The target was the excreted virulence factor EspC (Type VII ESX diderm) from Nocardioides, possibly a single domain of it.

Target sequence: MSSSMQGMDTEHARETSARMDSHASQASGVCSGLYARLGATNWVGPDMDRMMEDMASSFVPESTNAAETLRDQARVLAAHADRQDAASA

Starting binder sequence: DEDEDEDEDEEEEEEEELLELALKAFSAVAKVQKKNIKFWKRVIKFVKKFEEDDGDKDDDKKEEFKSIIKDMKEALKLYKEILKLQGKLIKQ

The predicted pose of the binder on its target:
């Protein structure tokens, strides 16, 4: 029977959602930490100045928004799995 | 508020709209992730070039550059993993 495919789908969905949330949080923390460490290295040059400006103006805020989006996706995915389980019960 | 029995078609349309918005959000996040991957590759190349030129001058600086490169490669791995998970989710 094909019941095992449905059970695997909902378990896989919850696991994927948890991994997405964990990866997003970890990547955001690493991004913020690297930004601070690069700033502390005391590097001088127009390439470094441009790189730091790109990080502050787009990279850091875009990474924050991406983390929030991934959390929303994790909620949508978990709700979908819950609805599939309710339908099967 | 929405406790009416004919709401089934409207709720299905709203759920489909929410799912489509979620897929568009995945696409937007993937765009940011691809930009981040390109940016990290440039930063890693820049730091490696500096390490090659000044690698033996200061042991504390060399250790910090190695630690930064290691963490950048970990972040790159995380972004690639997220793209893989998105691909699996879309295909089911």
């Amino acid at each position: 029977m094909s019941s095992s495919m449905q059970g695997m789908d909902t378990e896989h969905a919850r696991e994927t959602s948890a991994r997405m949330d964990s990866h997003a949080s970890q990547a955001s923390g690493v991004c913020s930490g690297l930004y601070a460490r690069l700033g502390a290295t005391n590097w001088v040059g127009p390439d470094m100045d441009r790189m730091m400006e790109d990080m502050a103006s787009s990279f850091v805020p875009e990474s924050t928004n991406a983390a929030e989006t991934l959390r929303d996706q994790a909620r949508v995915l978990a709700a979908h799995a819950d609805r599939q389980d309710a339908a099967s019960a | 508020d929405e406790d009416e029995d004919e709401d089934e078609d409207e709720e299905e349309e709203e759920e489909e709209e929410l799912l489509e918005l979620a897929l568009k959000a995945f696409s937007a996040v993937a765009k940011v992730q691809k930009k981040n991957i390109k940016f990290w590759k440039r930063v890693i190349k820049f730091v490696k070039k500096f390490e090659e030129d000044d690698g033996d001058k200061d042991d504390d600086k060399k250790e910090e550059f190695k630690s930064i490169i290691k963490d950048m490669k970990e972040a790159l791995k995380l972004y690639k993993e997220i793209l893989k998970l998105q691909g699996k989710l879309i295909k089911q």

All structures and binding effects here are model predictions, and experiments might show otherwise.

## Variant 1: I82Y

Ile82, in the binder's second helix, packed against target His23 and Leu70. Swapping it for tyrosine was predicted to boost binding, and the variant became the running best. Tyr82 kept the His23 contact but not Leu70, and the pose shifted, bringing binder Glu14 against target Gln84. An aromatic ring may suit the histidine, although the shift made a purely local explanation uncertain.

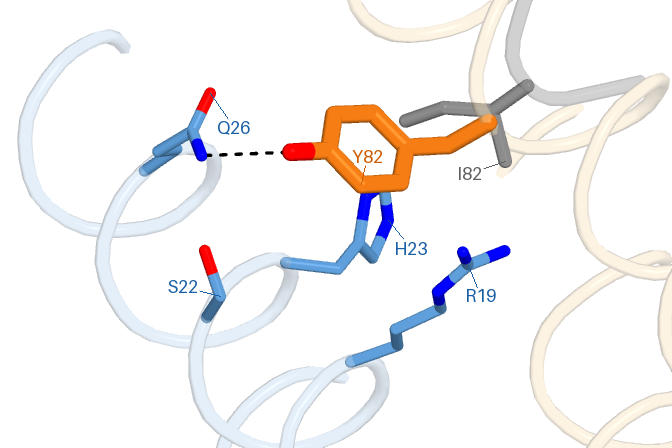
I82Y near target Arg19, Ser22, His23 and Gln26, with the old binder laid onto the new pose (old side chain gray, new orange, target residues blue). Each close-up shows one of several predicted models, with close polar atoms joined by dashes; the text goes by what most predictions agree on, which may be fewer bonds.

## Variant 2: W40L/F50Y

In the binder's first helix, Trp40 lay against target Cys31, Leu34 and Phe59, and Phe50 against target Trp43. Predicted binding was stronger with this pair, and both swaps were carried forward. Leu40 retained only Phe59, while Tyr50 stayed on Trp43 and added a hydrogen bond to the backbone of target Val44. That bond to a loop plausibly helped, but neither swap was tested alone.

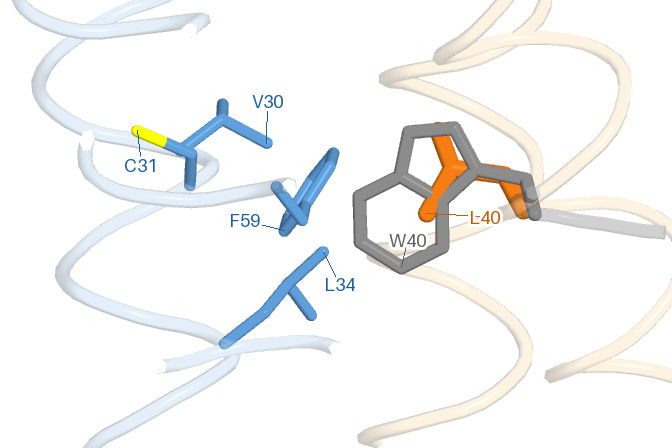
W40L beside target Val30, Cys31, Leu34 and Phe59.

## Variant 3: L18E/A25S

Binder Leu18 contacted target Met8, Ala13, Leu77, His80 and Gln84, while Ala25, further along the first helix, touched target Met20 and Gln73. The variant was a much poorer predicted binder and was discarded. Glu18 traded the leucine's packing for a salt bridge with target Arg83, and Ser25 hydrogen-bonded to Gln73 but left Met20. The new polar bonds apparently did not repay the lost packing, though the cost could not be assigned to either swap.

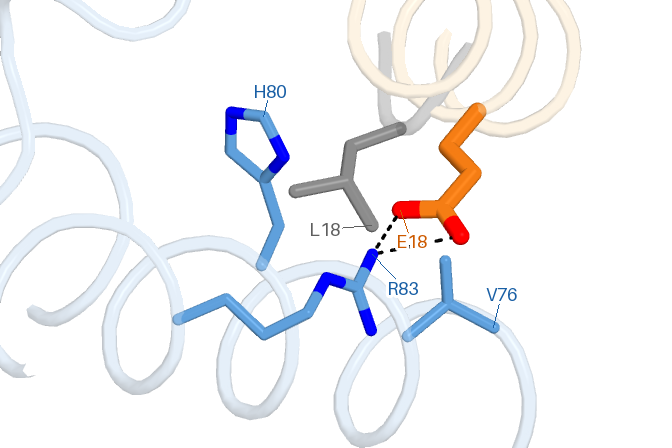
L18E near target Val76, His80 and Arg83, with the old binder laid onto the new pose.

## Variant 4: L18E/N36Q

The swap at Leu18 was paired here with one at binder Asn36, which packed on target Phe59 and hydrogen-bonded to Ser63. Predicted binding was essentially unchanged, so the running best stood. In a shifted pose, Glu18 again paired with target Arg83, and Gln36 bonded to the Phe59 backbone while resting against Phe59 and Ser63. Gains and losses may have cancelled; Glu18 was evidently not always costly.

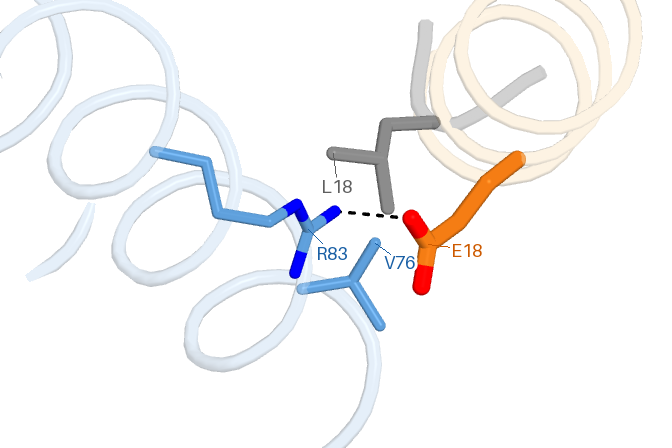
L18E near target Val76 and Arg83, with the old binder laid onto the new pose.

## Variant 5: Q33A/D71Q

Binder Gln33 only grazed target Ala27, whereas Asp71, in the second helix, formed a salt bridge with target Arg37. Together the swaps were expected to reduce affinity, and neither was kept. Ala33 had no consistent partner, Gln71 merely brushed target Val30, and the pose moved. Losing the charge that complemented Arg37 was a likely cause, though it was not isolated.

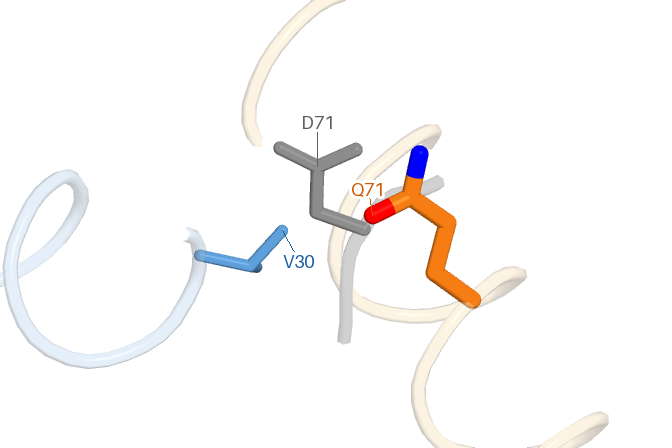
D71Q near target Val30, with the old binder laid onto the new pose.

## Variant 6: E15Y

Glu15, early in the binder's first helix, made only glancing contact with target Gly7 and Met8. The predicted effect of tyrosine here was negative, leaving the running best in place. Tyr15 found no steady partner, and in the altered pose binder Leu18 and Leu19 lost target Leu77 and Met8, respectively. The ring seemed to offer nothing in exchange for that packing.

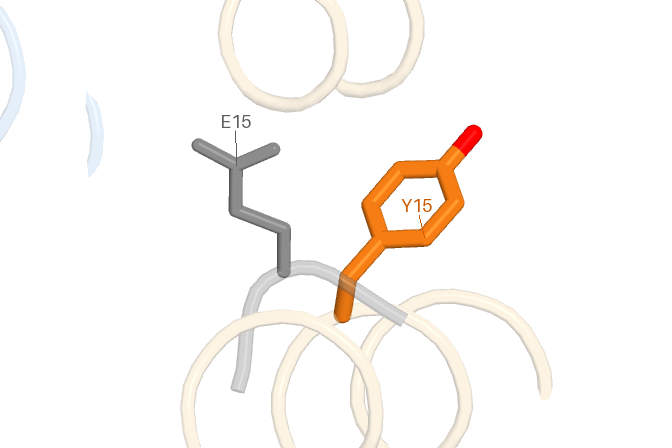
E15Y with the old binder laid onto the new pose, where no target residue was close enough to draw.

## Variant 7: E15Y/K61E

The same swap at the lightly engaged Glu15 was combined with one at Lys61, a second-helix residue with no lasting target contact. This combination was expected to enhance affinity and became the running best. Tyr15 now packed against target His80 and Gln84, while Glu61 hydrogen-bonded to target Asn42, in a loop at the other end of the interface. Comparison with variant 6 showed that K61E made the difference when Tyr15 was present, perhaps by favoring a pose that seated the ring.

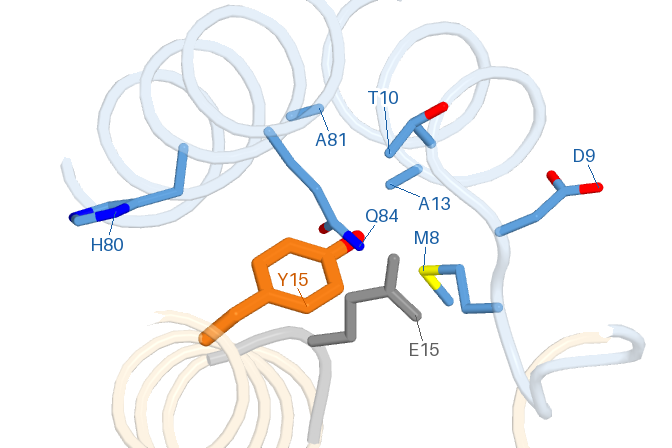
E15Y among target Met8, Asp9, Thr10, Ala13, His80, Ala81 and Gln84, with the old binder laid onto the new pose.

## Variant 8: N36Q/E64L

Binder Asn36 still engaged target Phe59 and Ser63, and Glu64, in the second helix, formed a salt bridge with target Arg37. Predicted binding was far weaker after these swaps, and both were dropped. Gln36 kept Phe59 without the Ser63 hydrogen bond, and Leu64 scarcely reached target Arg37 and Thr41. Each swap removed a polar interaction, so either could have contributed.

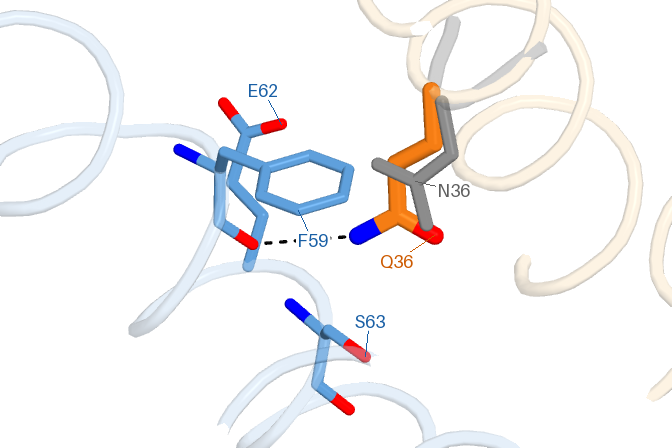
N36Q beside target Phe59, Glu62 and Ser63.

## Variant 9: L21F/A22F

Leu21 and Ala22, neighbors in the binder's first helix, both lightly touched target Gln73. Placing phenylalanine at both was predicted to diminish binding sharply, and the variant was set aside. Both rings packed on target Gln73 and Val76, with Phe22 also reaching Leu77, but binder Phe26 and Val29 lost target Leu70. The added bulk may have propped the helix away from its central hydrophobic contacts.

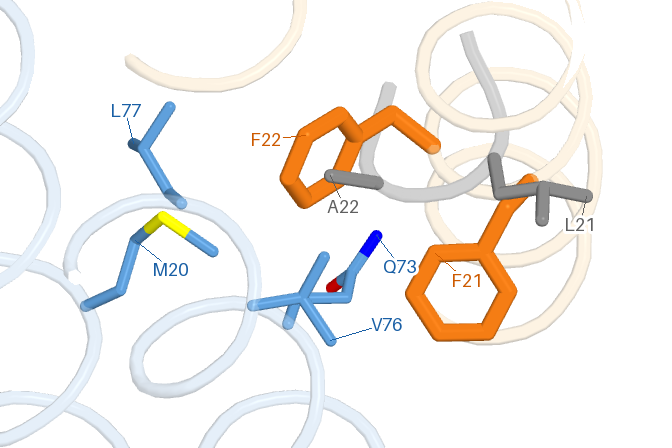
L21F/A22F beside target Met20, Gln73, Val76 and Leu77.

## Variant 10: Y79M

Tyr79, in the binder's second helix, lay loosely among target His23, Ala27, Val30, Cys31 and Phe59. With methionine there, the predicted effect was strongly negative, so tyrosine stayed. Met79 packed on Phe59, but binder Leu40 lost that residue, and binder Leu78 lost target His23 and Gln26. Despite its light contacts, the rigid ring probably filled space and supported its neighbors better than a flexible chain could.

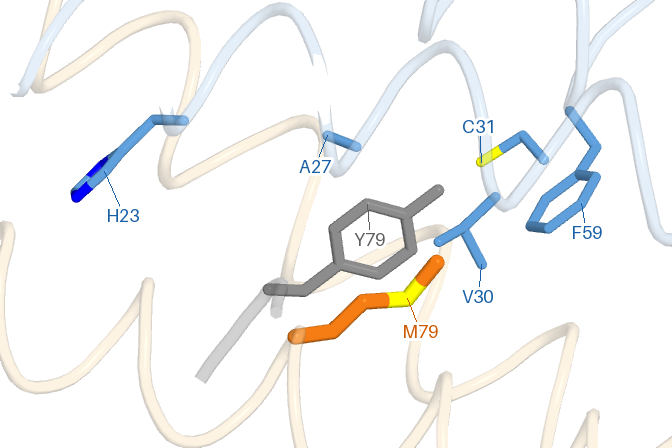
Y79M among target His23, Ala27, Val30, Cys31 and Phe59.

## Variant 11: Y82I

This swap reversed the first one, at a point when binder Tyr82 packed against target Met20, His23 and Leu70. The revertant was a much poorer predicted binder, and Tyr82 was retained. Ile82 reached only His23. In agreement with variant 1, this suggested that the larger aromatic side chain fitted the site better.

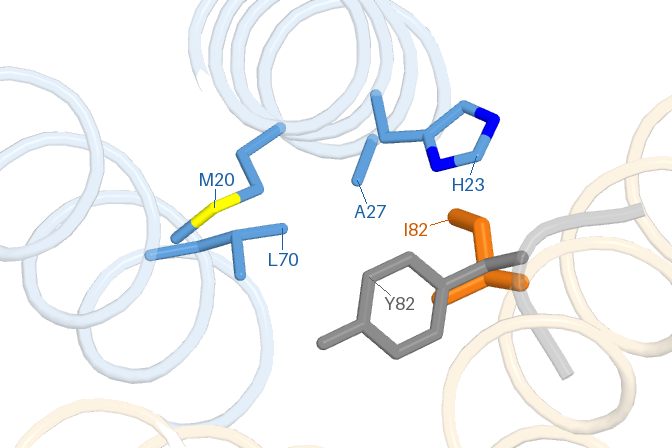
Y82I beside target Met20, His23, Ala27 and Leu70.

## Variant 12: F26V/V29I

Midway along the binder's first helix, Phe26 packed on target Met20 and Leu70, and Val29 on target Ala66 and Leu70. The pair of swaps was expected to reduce affinity greatly and was not adopted. Val26 contacted target Gln73 instead, while Ile29 kept Leu70 and exchanged Ala66 for Thr69. Removing the ring probably left a hydrophobic gap, although the larger Ile29 may also have fitted poorly.

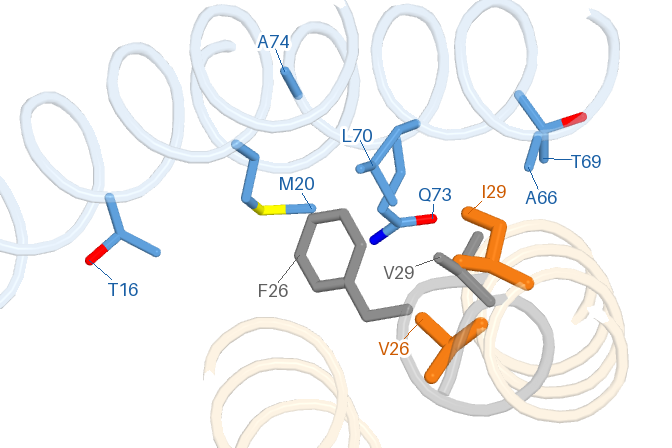
F26V/V29I among target Thr16, Met20, Ala66, Thr69, Leu70, Gln73 and Ala74.

## Variant 13: A75F

Ala75, in the binder's second helix, made slight contact with target Val30 and Leu34. Phenylalanine at this position gave far weaker predicted binding and was rejected. Phe75 packed on Val30, but binder Tyr82 and Leu85 both lost target Met20. The ring may have acted as a wedge where the helices needed to sit close.

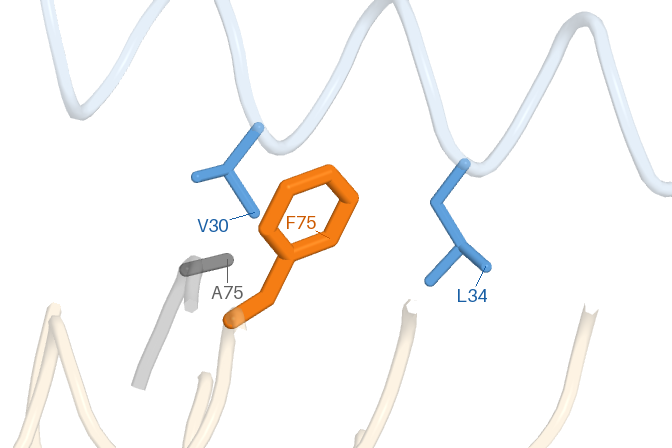
A75F beside target Val30 and Leu34.

## Variant 14: N36Q

Binder Asn36, which rested on target Phe59 and hydrogen-bonded to Ser63, was now changed alone. The swap was predicted to diminish binding substantially, so asparagine remained. Gln36 touched both residues but bonded to the Phe59 backbone instead, and distant contacts were lost, including binder Tyr82 with target Met20. The shorter amide seemed to suit this design better, and N36Q could have accounted for much of the loss in variant 8. Its apparent tolerance in variant 4 may have reflected the accompanying swap or a different pose.

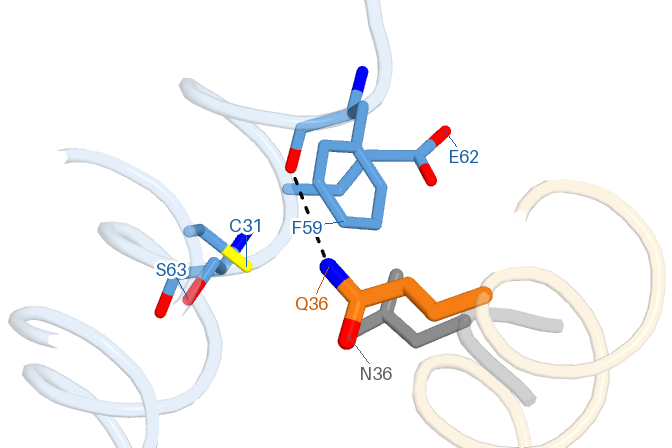
N36Q beside target Cys31, Phe59, Glu62 and Ser63.

## Variant 15: E16K/V29I

Binder Glu16 had no stable target contact, while Val29 sat against target Ala66 and Leu70. The predicted effect was severely negative, and neither swap was carried forward. The complex could not be placed with confidence, so contacts offered no explanation. V29I had also appeared in variant 12, which cast suspicion on it without excluding the charge reversal at position 16.

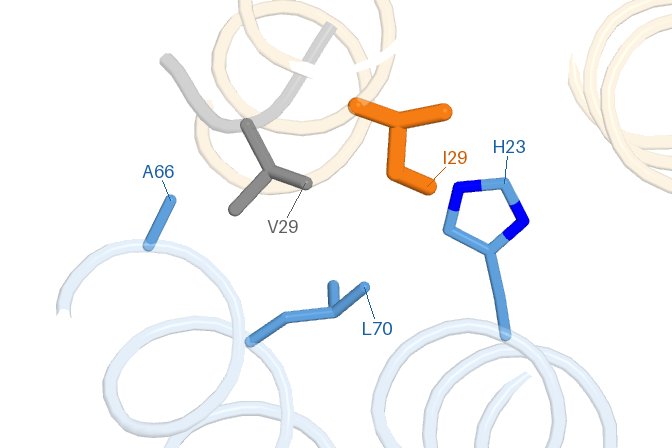
V29I near target His23, Ala66 and Leu70.

## Variant 16: L19T/E64W

Binder Leu19 packed on target Met8, and binder Glu64 paired with target Arg37. Predicted binding became much weaker, and the running best was unchanged. Thr19 hydrogen-bonded to the Met8 backbone and Trp64 lay against target Thr41 and Trp43, but the pose shifted and binder Tyr15 left target His80 and Gln84. The new contacts apparently could not replace the salt bridge and the original packing; the two swaps were not separated.

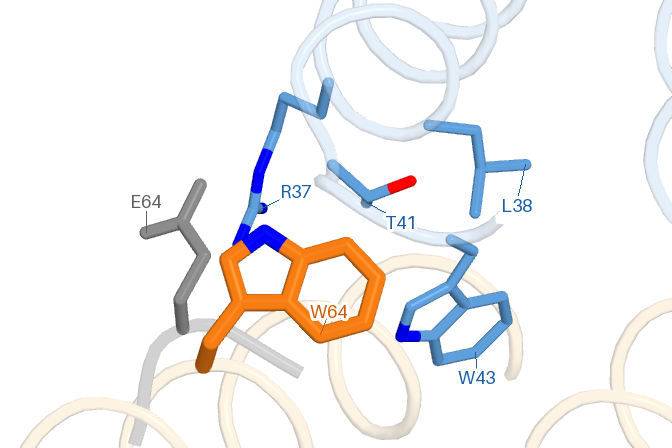
E64W beside target Arg37, Leu38, Thr41 and Trp43.

## Variant 17: L18E/M72V

By this stage binder Leu18 touched target Val76 and His80, and Met72, in the second helix, touched target Leu34. The variant was a better predicted binder and became the running best. Glu18 packed along Val76, Leu77 and His80, Val72 kept Leu34, and binder Ile68 gained target Trp43. Glutamate may have been acceptable because it now preserved packing, unlike in variants 3 and 4, but the gain could not be credited to either swap alone.

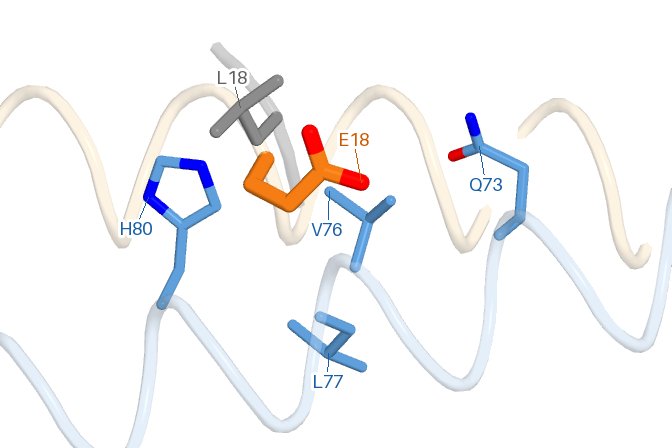
L18E beside target Gln73, Val76, Leu77 and His80.

## Final design and target preferences

Variant 17 was the overall best, carrying E15Y/L18E/W40L/F50Y/K61E/M72V/I82Y. Its interface was modelled with confidence, and its predicted binding was far stronger than that of the starting design.

Final binder sequence: DEDEDEDEDEEEEEYEEELELALKAFSAVAKVQKKNIKFLKRVIKFVKKYEEDDGDKDDDEKEEFKSIIKDVKEALKLYKEYLKLQGKLIKQ

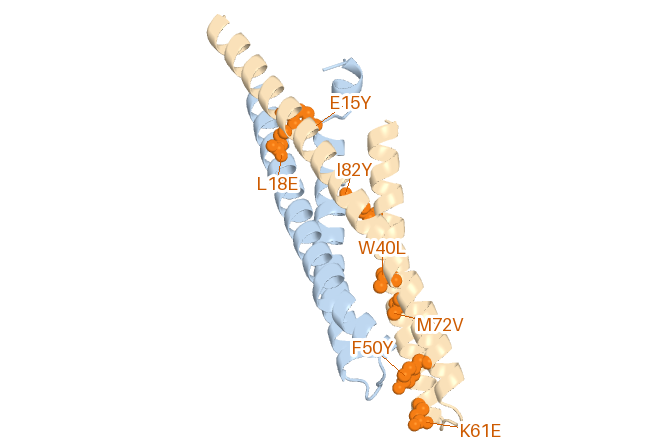
The final complex, with the target pale blue, the binder pale orange and side chains that differ from the start shown as orange spheres.

The predictions favored a hydrophobic center, with binder Phe26, Val29 and Tyr82 around target Met20 and Leu70, and Tyr79 near target Ala27 and Phe59. Single swaps directly supported tyrosine at 79 and 82, and the short amide of Asn36 at target Ser63.

At one end, binder Phe46, Tyr50, Phe65 and Ile68 gathered around target Trp43, with Tyr50 also bonding to the loop backbone. At the other, binder Tyr15 lay by target His80 and Gln84, but it was favored only together with Glu61. Acidic side chains appeared preferable at binder positions 64 and 71, near target Arg37, although that evidence came from paired swaps and only Asp71 retained its salt bridge in the final model.

The predictions argued against bulky rings at binder position 75 or at 21 and 22 together, and against giving up established packing for a new polar bond. Added local contacts often came with losses elsewhere, so the favored side chains were those that let both binder helices stay seated along the target.